Designing a minibinder against a bacterial cupin

A lone tryptophan sits on a strand of our target, a bacterial cupin domain-containing protein, at a site that mixes greasy side chains with charged ones. The binder has 65 residues and three helices. All the structures and binding outcomes here are computed, and none is measured.

Target sequence: MSMDRHVKEADGPMTEMLPGCHARFVHSDTMTVAHWKIDAGGEIPPHTHPHEQIVNLLEGTFEMRVGDDVFTMAPGDSVIVPGGVEHSALARTDVRCIDVFHPARDDYRI

Starting binder: PVEFTERSFNRVVIQAKVAAARAGYKHDPENEPMMREIMRVAEEKFPGLFGDDELRERIKPLFQI

Predicted starting complex, target first:
């Protein structure tokens, strides 16, 4: 049996997914959680995926577009991205956030 | 013995994608010059494993964040 239920930050370095945007992923059978560290000025280009996503801001100021709506997130805020909806983001400062996905992002098993 | 895994392939693609973005390619799976650069690196690391169409299908989702 795998003992992967307790996933520690120290288990490995984050992966750079885009310039200045680093993530560490935790997967269950049905969900993925991404722990992001995004340098100030970091930009997440417009994109879509079928997975529903909830973005939870822990530190910094994160501007998000979801469909036609624009949100400026403060720490403690969450934004819901329905599956299939185009979204983008801009880190106004250094950002730490947690993304929750359902179903699991098999493409993020890295 | 086979060195390919889904995990190792995805890591190679993500690394190539980030390197291409730093080199000035627009981060867009429809940006053909960028896609071809990523495919070149994937073929170098996993020669003969996939045809072009399958490579594109495997690479494209890794642009989704």
């Amino acid at each position: 049996m795998s003992m992967d239920r307790h996933v520690k930050e120290a288990d490995g370095p984050m992966t750079e997914m885009l310039p200045g945007c680093h993530a560490r992923f935790v997967h269950s059978d049905t969900m993925t959680v991404a722990h992001w560290k995004i340098d100030a000025g970091g930009e997440i280009p417009p994109h879509t995926h079928p997975h529903e996503q909830i973005v939870n801001l822990l530190e910094g100021t994160f501007e998000m577009r979801v469909g036609d709506d624009v949100f400026t997130m403060a720490p403690g805020d969450s934004v819901i991205v329905p599956g299939g909806v185009e979204h983008s983001a801009l880190a106004r400062t250094d950002v730490r956030c947690i993304d929750v996905f359902h179903p699991a992002r098999d493409d993020y098993r890295i | 013995p086979v060195e390919f895994t889904e995990r190792s392939f995805n890591r190679v693609v993500i690394q190539a994608k980030v390197a291409a973005a730093r080199a000035g390619y627009k981060h867009d799976p429809e940006n053909e010059p960028m896609m071809r650069e990523i495919m070149r690196v994937a073929e170098e690391k996993f020669p003969g494993l996939f045809g072009d169409d399958e490579l594109r299908e495997r690479i494209k989702p890794l642009f989704q964040i």

At the start, the binder's first helix lies along target residues E16 to P19 and reaches target I110, while its last residue, I65, rests against the tryptophan, W36. Each candidate is compared with the parent sequence, the best design so far.

Problem: What happens to binding with K17→I in the first helix?

Solution: It likely falls sharply. The lysine hydrogen bonds to the backbone of target M17, while the candidate cannot be placed reliably. Branched isoleucine may suit this helix poorly, but that is a guess. The parent sequence stays.

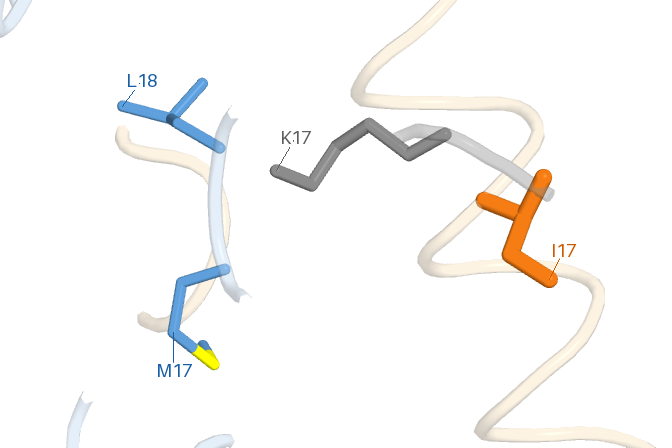
K17→I overlaid on the parent pose near target M17 and L18, with the old side chain gray, the new one orange and target residues blue. Throughout, dashed lines are the polar contacts of just the one model drawn; the text follows the consensus of the predictions, so the two can differ.

Problem: Does A21→M, in the same helix, weaken or strengthen the association?

Solution: It is predicted to strengthen it. Alanine touches only target P19, whereas methionine also reaches L18, probably covering more of this hydrophobic patch. Binder I65 gains target P45, and binder H27 loses target L18. The substitution is kept.

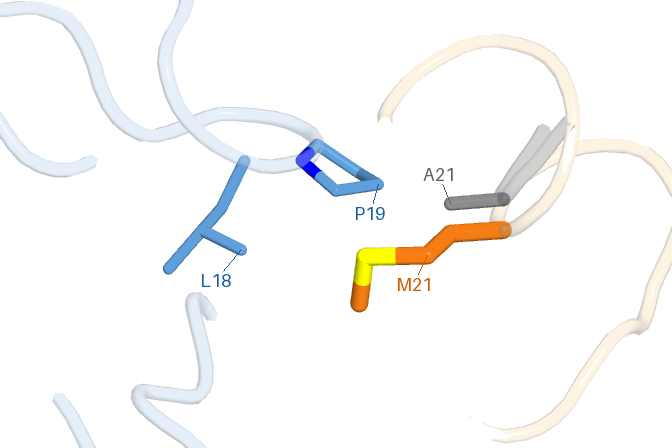
A21→M beside target L18 and P19.

Problem: Will the target be bound less tightly after K17→M, V18→A, M21→R and R22→M?

Solution: Yes, far less tightly in the prediction, so all are dropped. In the parent sequence, V18 and M21 cover target L18 and P19, and R22 forms a salt bridge with target E16. Losing that chemistry could be costly, but no dependable pose emerges to show which change matters.

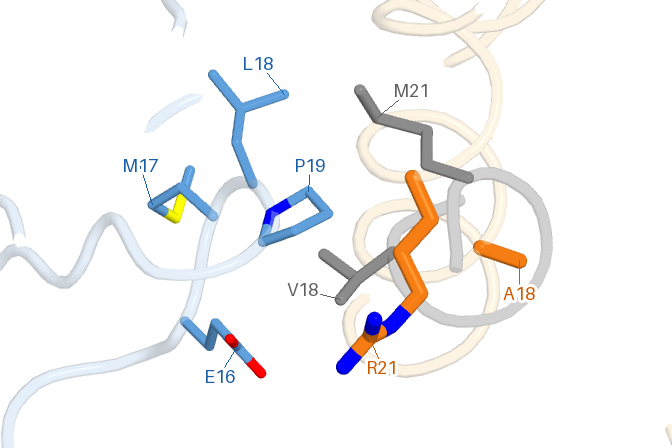
V18→A and M21→R overlaid on the parent pose along target E16 to P19.

Problem: How does binding shift, if at all, with R7→L in the first helix and I65→M at the tail?

Solution: Predicted binding shifts downward, and neither is kept. Leucine retains target I110 and adds R109. Methionine stays against target W36 but loses P45, and its backbone trades a hydrogen bond with target H49 for one with Y108. The two effects cannot be separated.

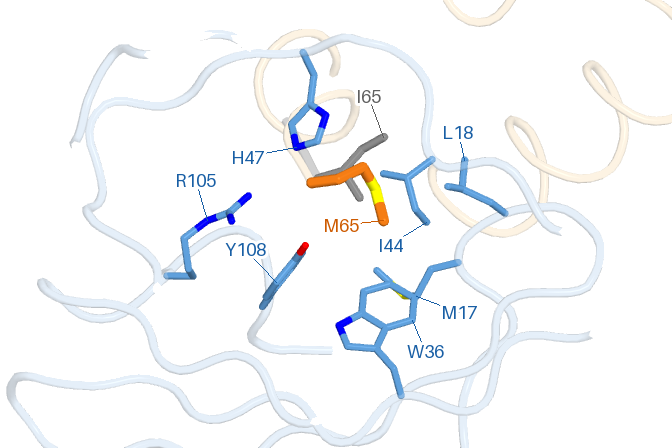
I65→M among target L18, W36, I44 and H47.

Problem: What do N10→R, I14→R, E43→R and Q64→A do to binding?

Solution: They strengthen it in the model. On the first helix, R10 meets target D107 and R109, which asparagine only grazes, and hydrogen bonds to the R109 backbone. R14 keeps isoleucine's contacts, adds target T15 and bonds to the target E16 backbone. Arginine's reach plausibly helps, though the credit is shared. R43, on the second helix, makes no lasting contact, while A64 loses target H49 but keeps its backbone bond to R105. This becomes the parent sequence.

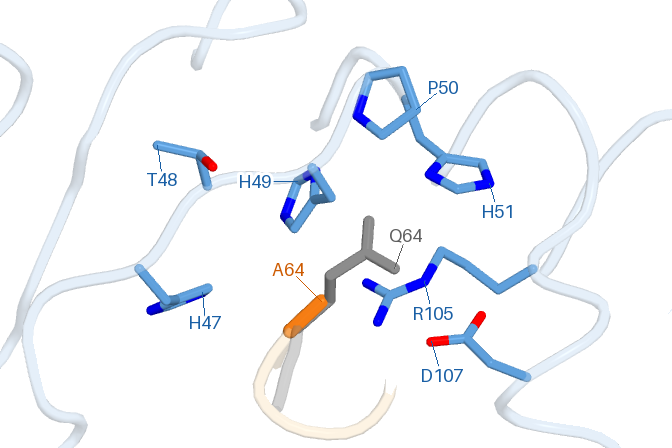
Q64→A near target H49, R105 and D107.

Problem: Would A64→R and I65→V tighten or loosen the grip on the target?

Solution: Loosen it, the model says. Arginine touches target H49 but lacks alanine's backbone bond to R105. The smaller valine loses target P45 and keeps isoleucine's other contacts. The missing bond may be the cost, and the pair is discarded.

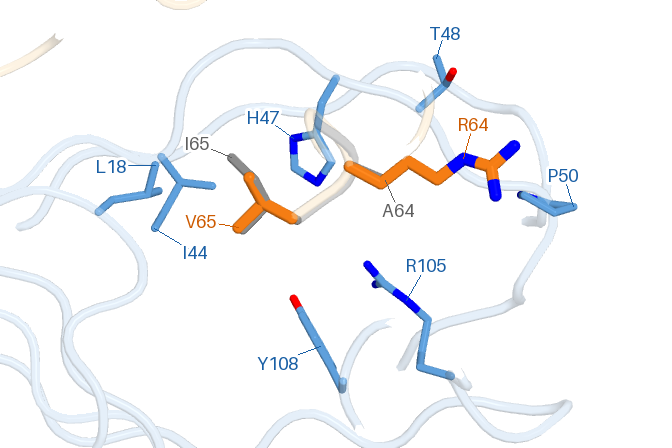
A64→R and I65→V near target L18, I44, H47 and R105.

Problem: What happens to binding with A42→V in the second helix?

Solution: It likely stays put. Neither side chain has a steady hold on the target, which probably explains the indifference, although binder R10 stops packing against target R109. Alanine stays.

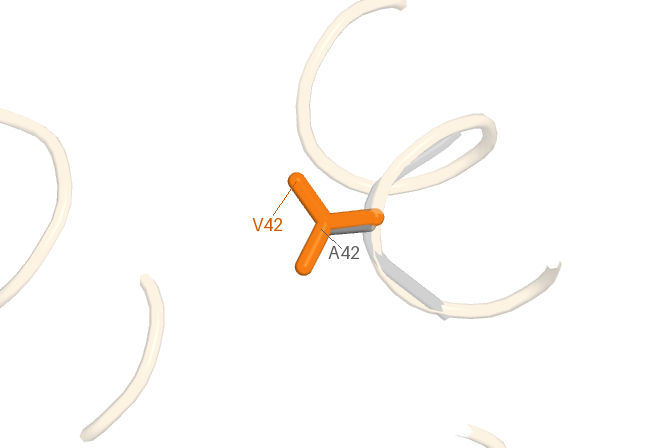
A42→V with the old binder overlaid on the new pose and no target residue near enough to draw.

Problem: Do R22→N and, in the third helix, F63→L weaken or strengthen the association?

Solution: They are predicted to weaken it greatly. Asparagine still touches target P19, but it is short and neutral, and the salt bridge with E16 disappears. Position 63 loses only a glancing contact with target H47, so the bridge is the likelier culprit. Binder R7 and R10 also lose contacts. Both substitutions are dropped.

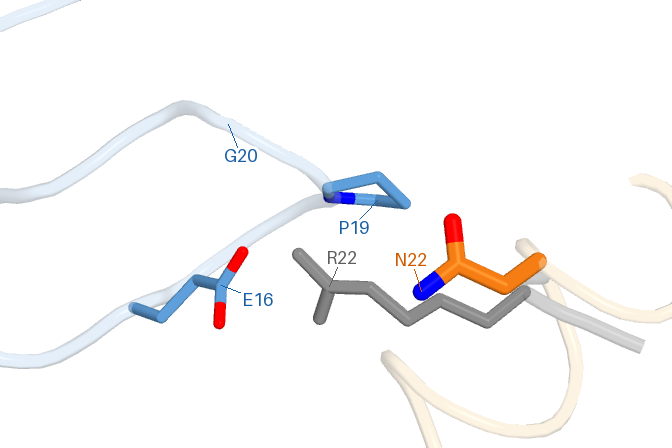
R22→N beside target E16, P19 and G20.

Problem: Will the target be bound less tightly after I65→Q?

Solution: Yes, modelled binding is weaker. Glutamine preserves the backbone hydrogen bonds but loses target W36 and P45, suggesting that a polar amide suits this greasy pocket poorly. Binder R14 also gains a salt bridge with target D107 while nearing the like-charged R105. Isoleucine stays.

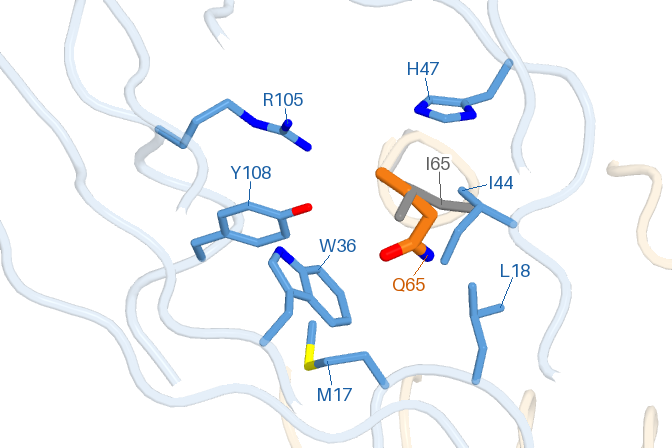
I65→Q among target L18, W36, I44 and H47.

Problem: How does binding shift, if at all, with V18→W, P61→E, L62→I and F63→G?

Solution: It shifts steeply downward in the prediction, and the candidate is set aside. V18 nestles against target E16 to P19, where tryptophan may be too bulky, while the other three positions only brush target D107 or H47. With no trustworthy pose, the cause remains open.

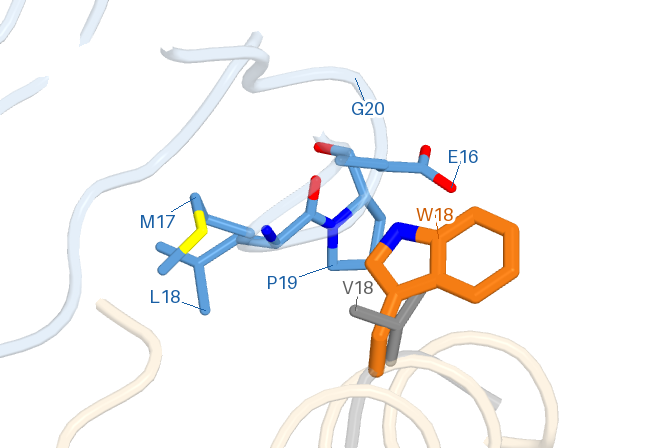
V18→W overlaid on the parent pose along target E16 to G20.

Problem: What do K17→M and H27→Y do to binding?

Solution: They greatly strengthen predicted binding. In the loop after the first helix, histidine touches only target P45, while the larger tyrosine spans P45 and L18. Binder position 17 has no steady contact before or after, so tyrosine is the likelier contributor, though it is not tested alone. Binder R14 now bonds to the backbone of target M17, and binder I65 swaps target P45 for M17. Both substitutions join the parent sequence.

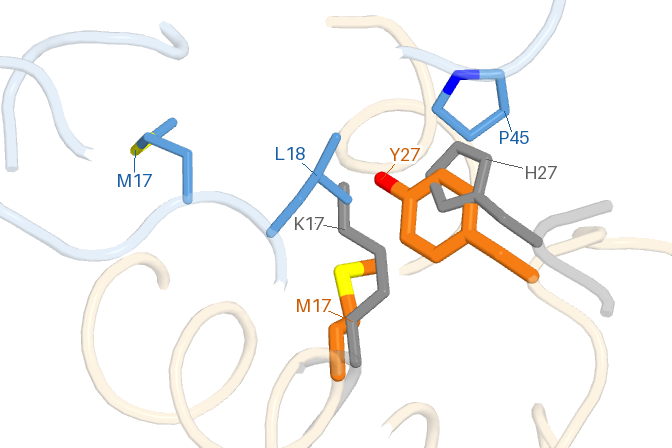
H27→Y and K17→M near target M17, L18 and P45.

Problem: Would M17→K, V18→I, R36→E and L62→F tighten or loosen the binder's grip?

Solution: Loosen it considerably, by the model's account. The restored lysine bonds to the target M17 backbone, isoleucine keeps valine's contacts, E36 stays off the interface and F62 reaches target I110. None of that explains the drop, though elsewhere binder R7 loses target I110, and binder R10 loses target D107 and its bond to R109. Nothing is kept.

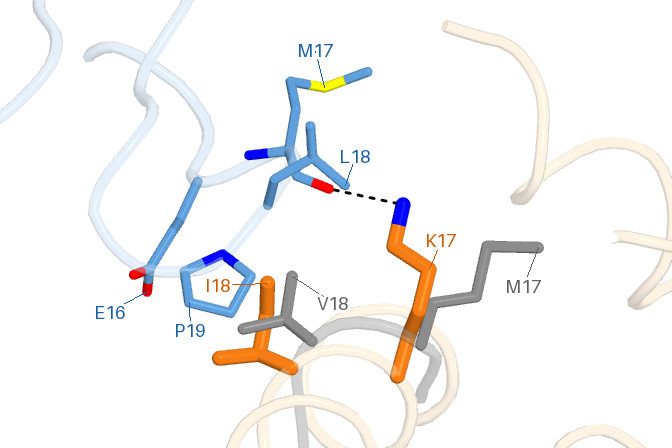
Binder V18→I and M17→K beside target E16 to P19.

Problem: What happens to binding with L62→Y and I65→H?

Solution: It likely drops a long way. Tyrosine, like leucine, only skims target D107. Histidine gives up the pocket around target W36 and the backbone bonds to R105 and Y108, bonding through its backbone to T48 instead. The vacated pocket is the probable cause, and the parent sequence stands.

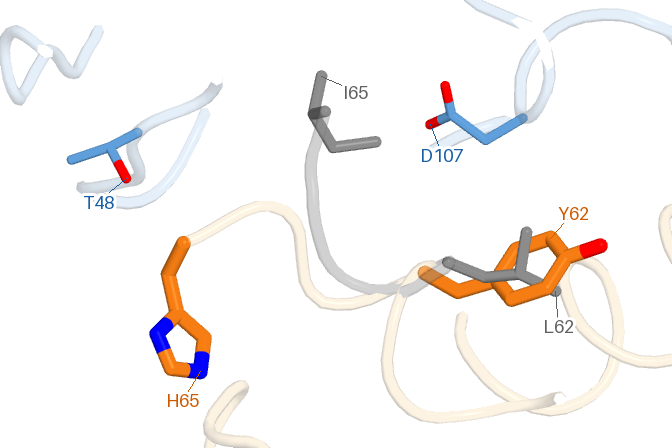
I65→H and L62→Y near target T48 and D107, with the old binder overlaid on the new pose.

Problem: Do M21→I and R22→F weaken or strengthen the association?

Solution: The computed association is much weaker, so both are rejected. Phenylalanine cannot form arginine's salt bridge with target E16, and isoleucine may lack methionine's reach across target L18 and P19. The pose is too uncertain to confirm either idea.

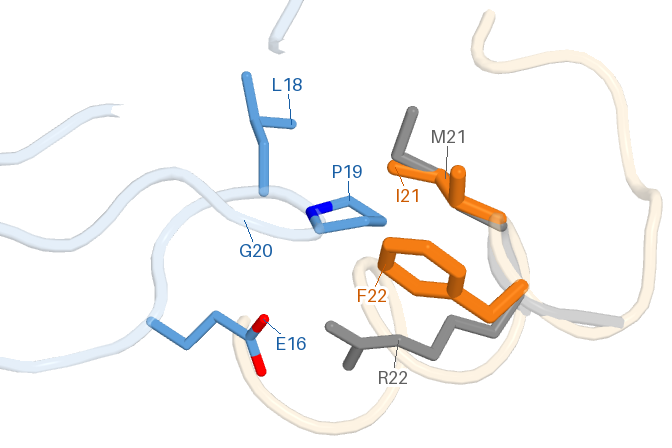
M21→I and R22→F overlaid on the parent pose near target E16, L18 and P19.

Problem: Will the target be bound less tightly after R11→K, R14→L, M21→V and Y27→L?

Solution: Yes, expected binding is far weaker. Each smaller side chain gives something up: K11 nearly lets go of target I110, L14 loses the bond to the target M17 backbone, and V21 and L27 both lose target L18. These losses may add up, and none of the substitutions is carried forward.

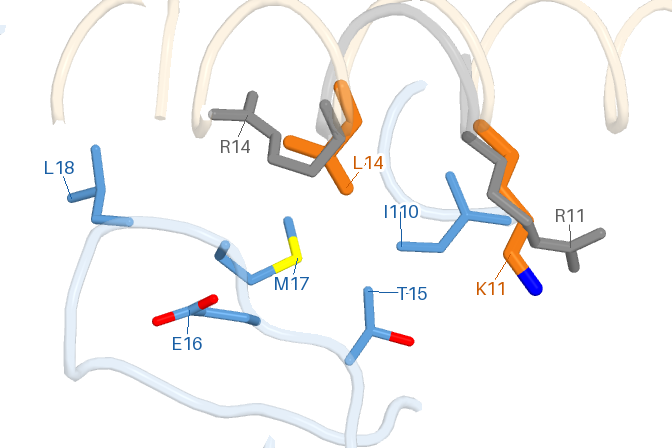
R14→L and R11→K near target T15 to L18 and I110.

Problem: How does binding shift, if at all, with I65→V alone?

Solution: It shows no real shift in the prediction. Valine loses target M17 and I44 but retains L18, W36 and the backbone bonds to R105 and Y108, which seem to suffice. This points to A64→R as the trouble in the earlier pairing, though the parent sequence has since changed. Isoleucine stays.

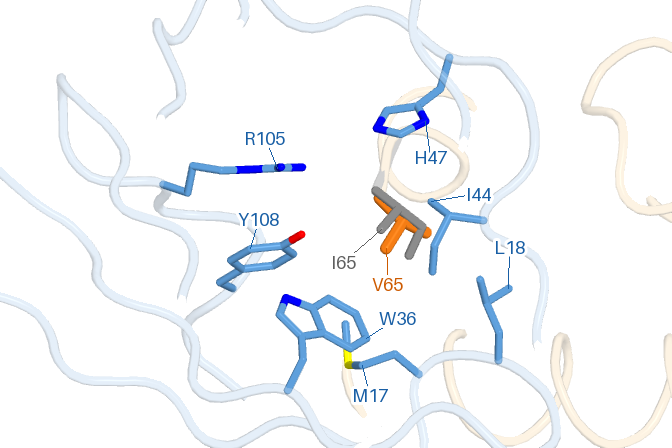
I65→V among target M17, L18, W36 and I44.

The best design carries N10→R, I14→R, K17→M, A21→M, H27→Y, E43→R and Q64→A. It is predicted to bind far better than the starting binder, with a confidently modelled interface.

Final binder: PVEFTERSFRRVVRQAMVAAMRAGYKYDPENEPMMREIMRVAREKFPGLFGDDELRERIKPLFAI

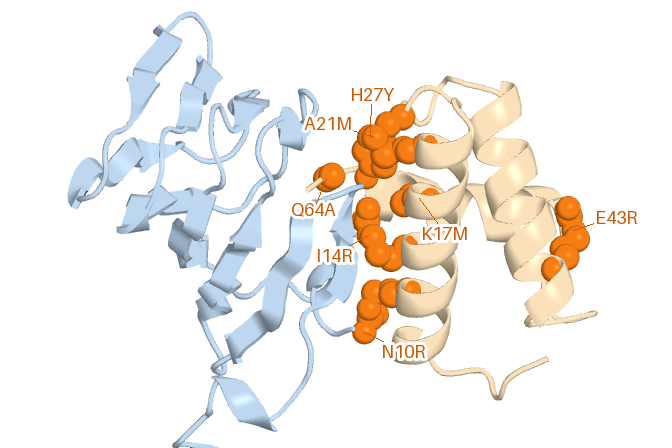
The final complex, with the target pale blue, the binder pale orange and side chains that differ from the start as orange spheres.

The predictions favor hydrophobic cover over target L18, P19 and P45, supplied by a compact valine at binder position 18, a long methionine at 21 and an aromatic tyrosine at 27. They favor arginine at 22 to pair with target E16, and arginines at 10 and 14 that reach the target backbone, although the evidence for most of these comes from combined substitutions. At the tail, they prefer isoleucine or valine at 65 against target W36, with the backbone of 64 and 65 bonded to target R105. The changes to avoid appear to be a polar residue at 65, a neutral one at 22, a bulky one at 18, isoleucine at 17, and shorter side chains at 21 and 27 that pull away from target L18.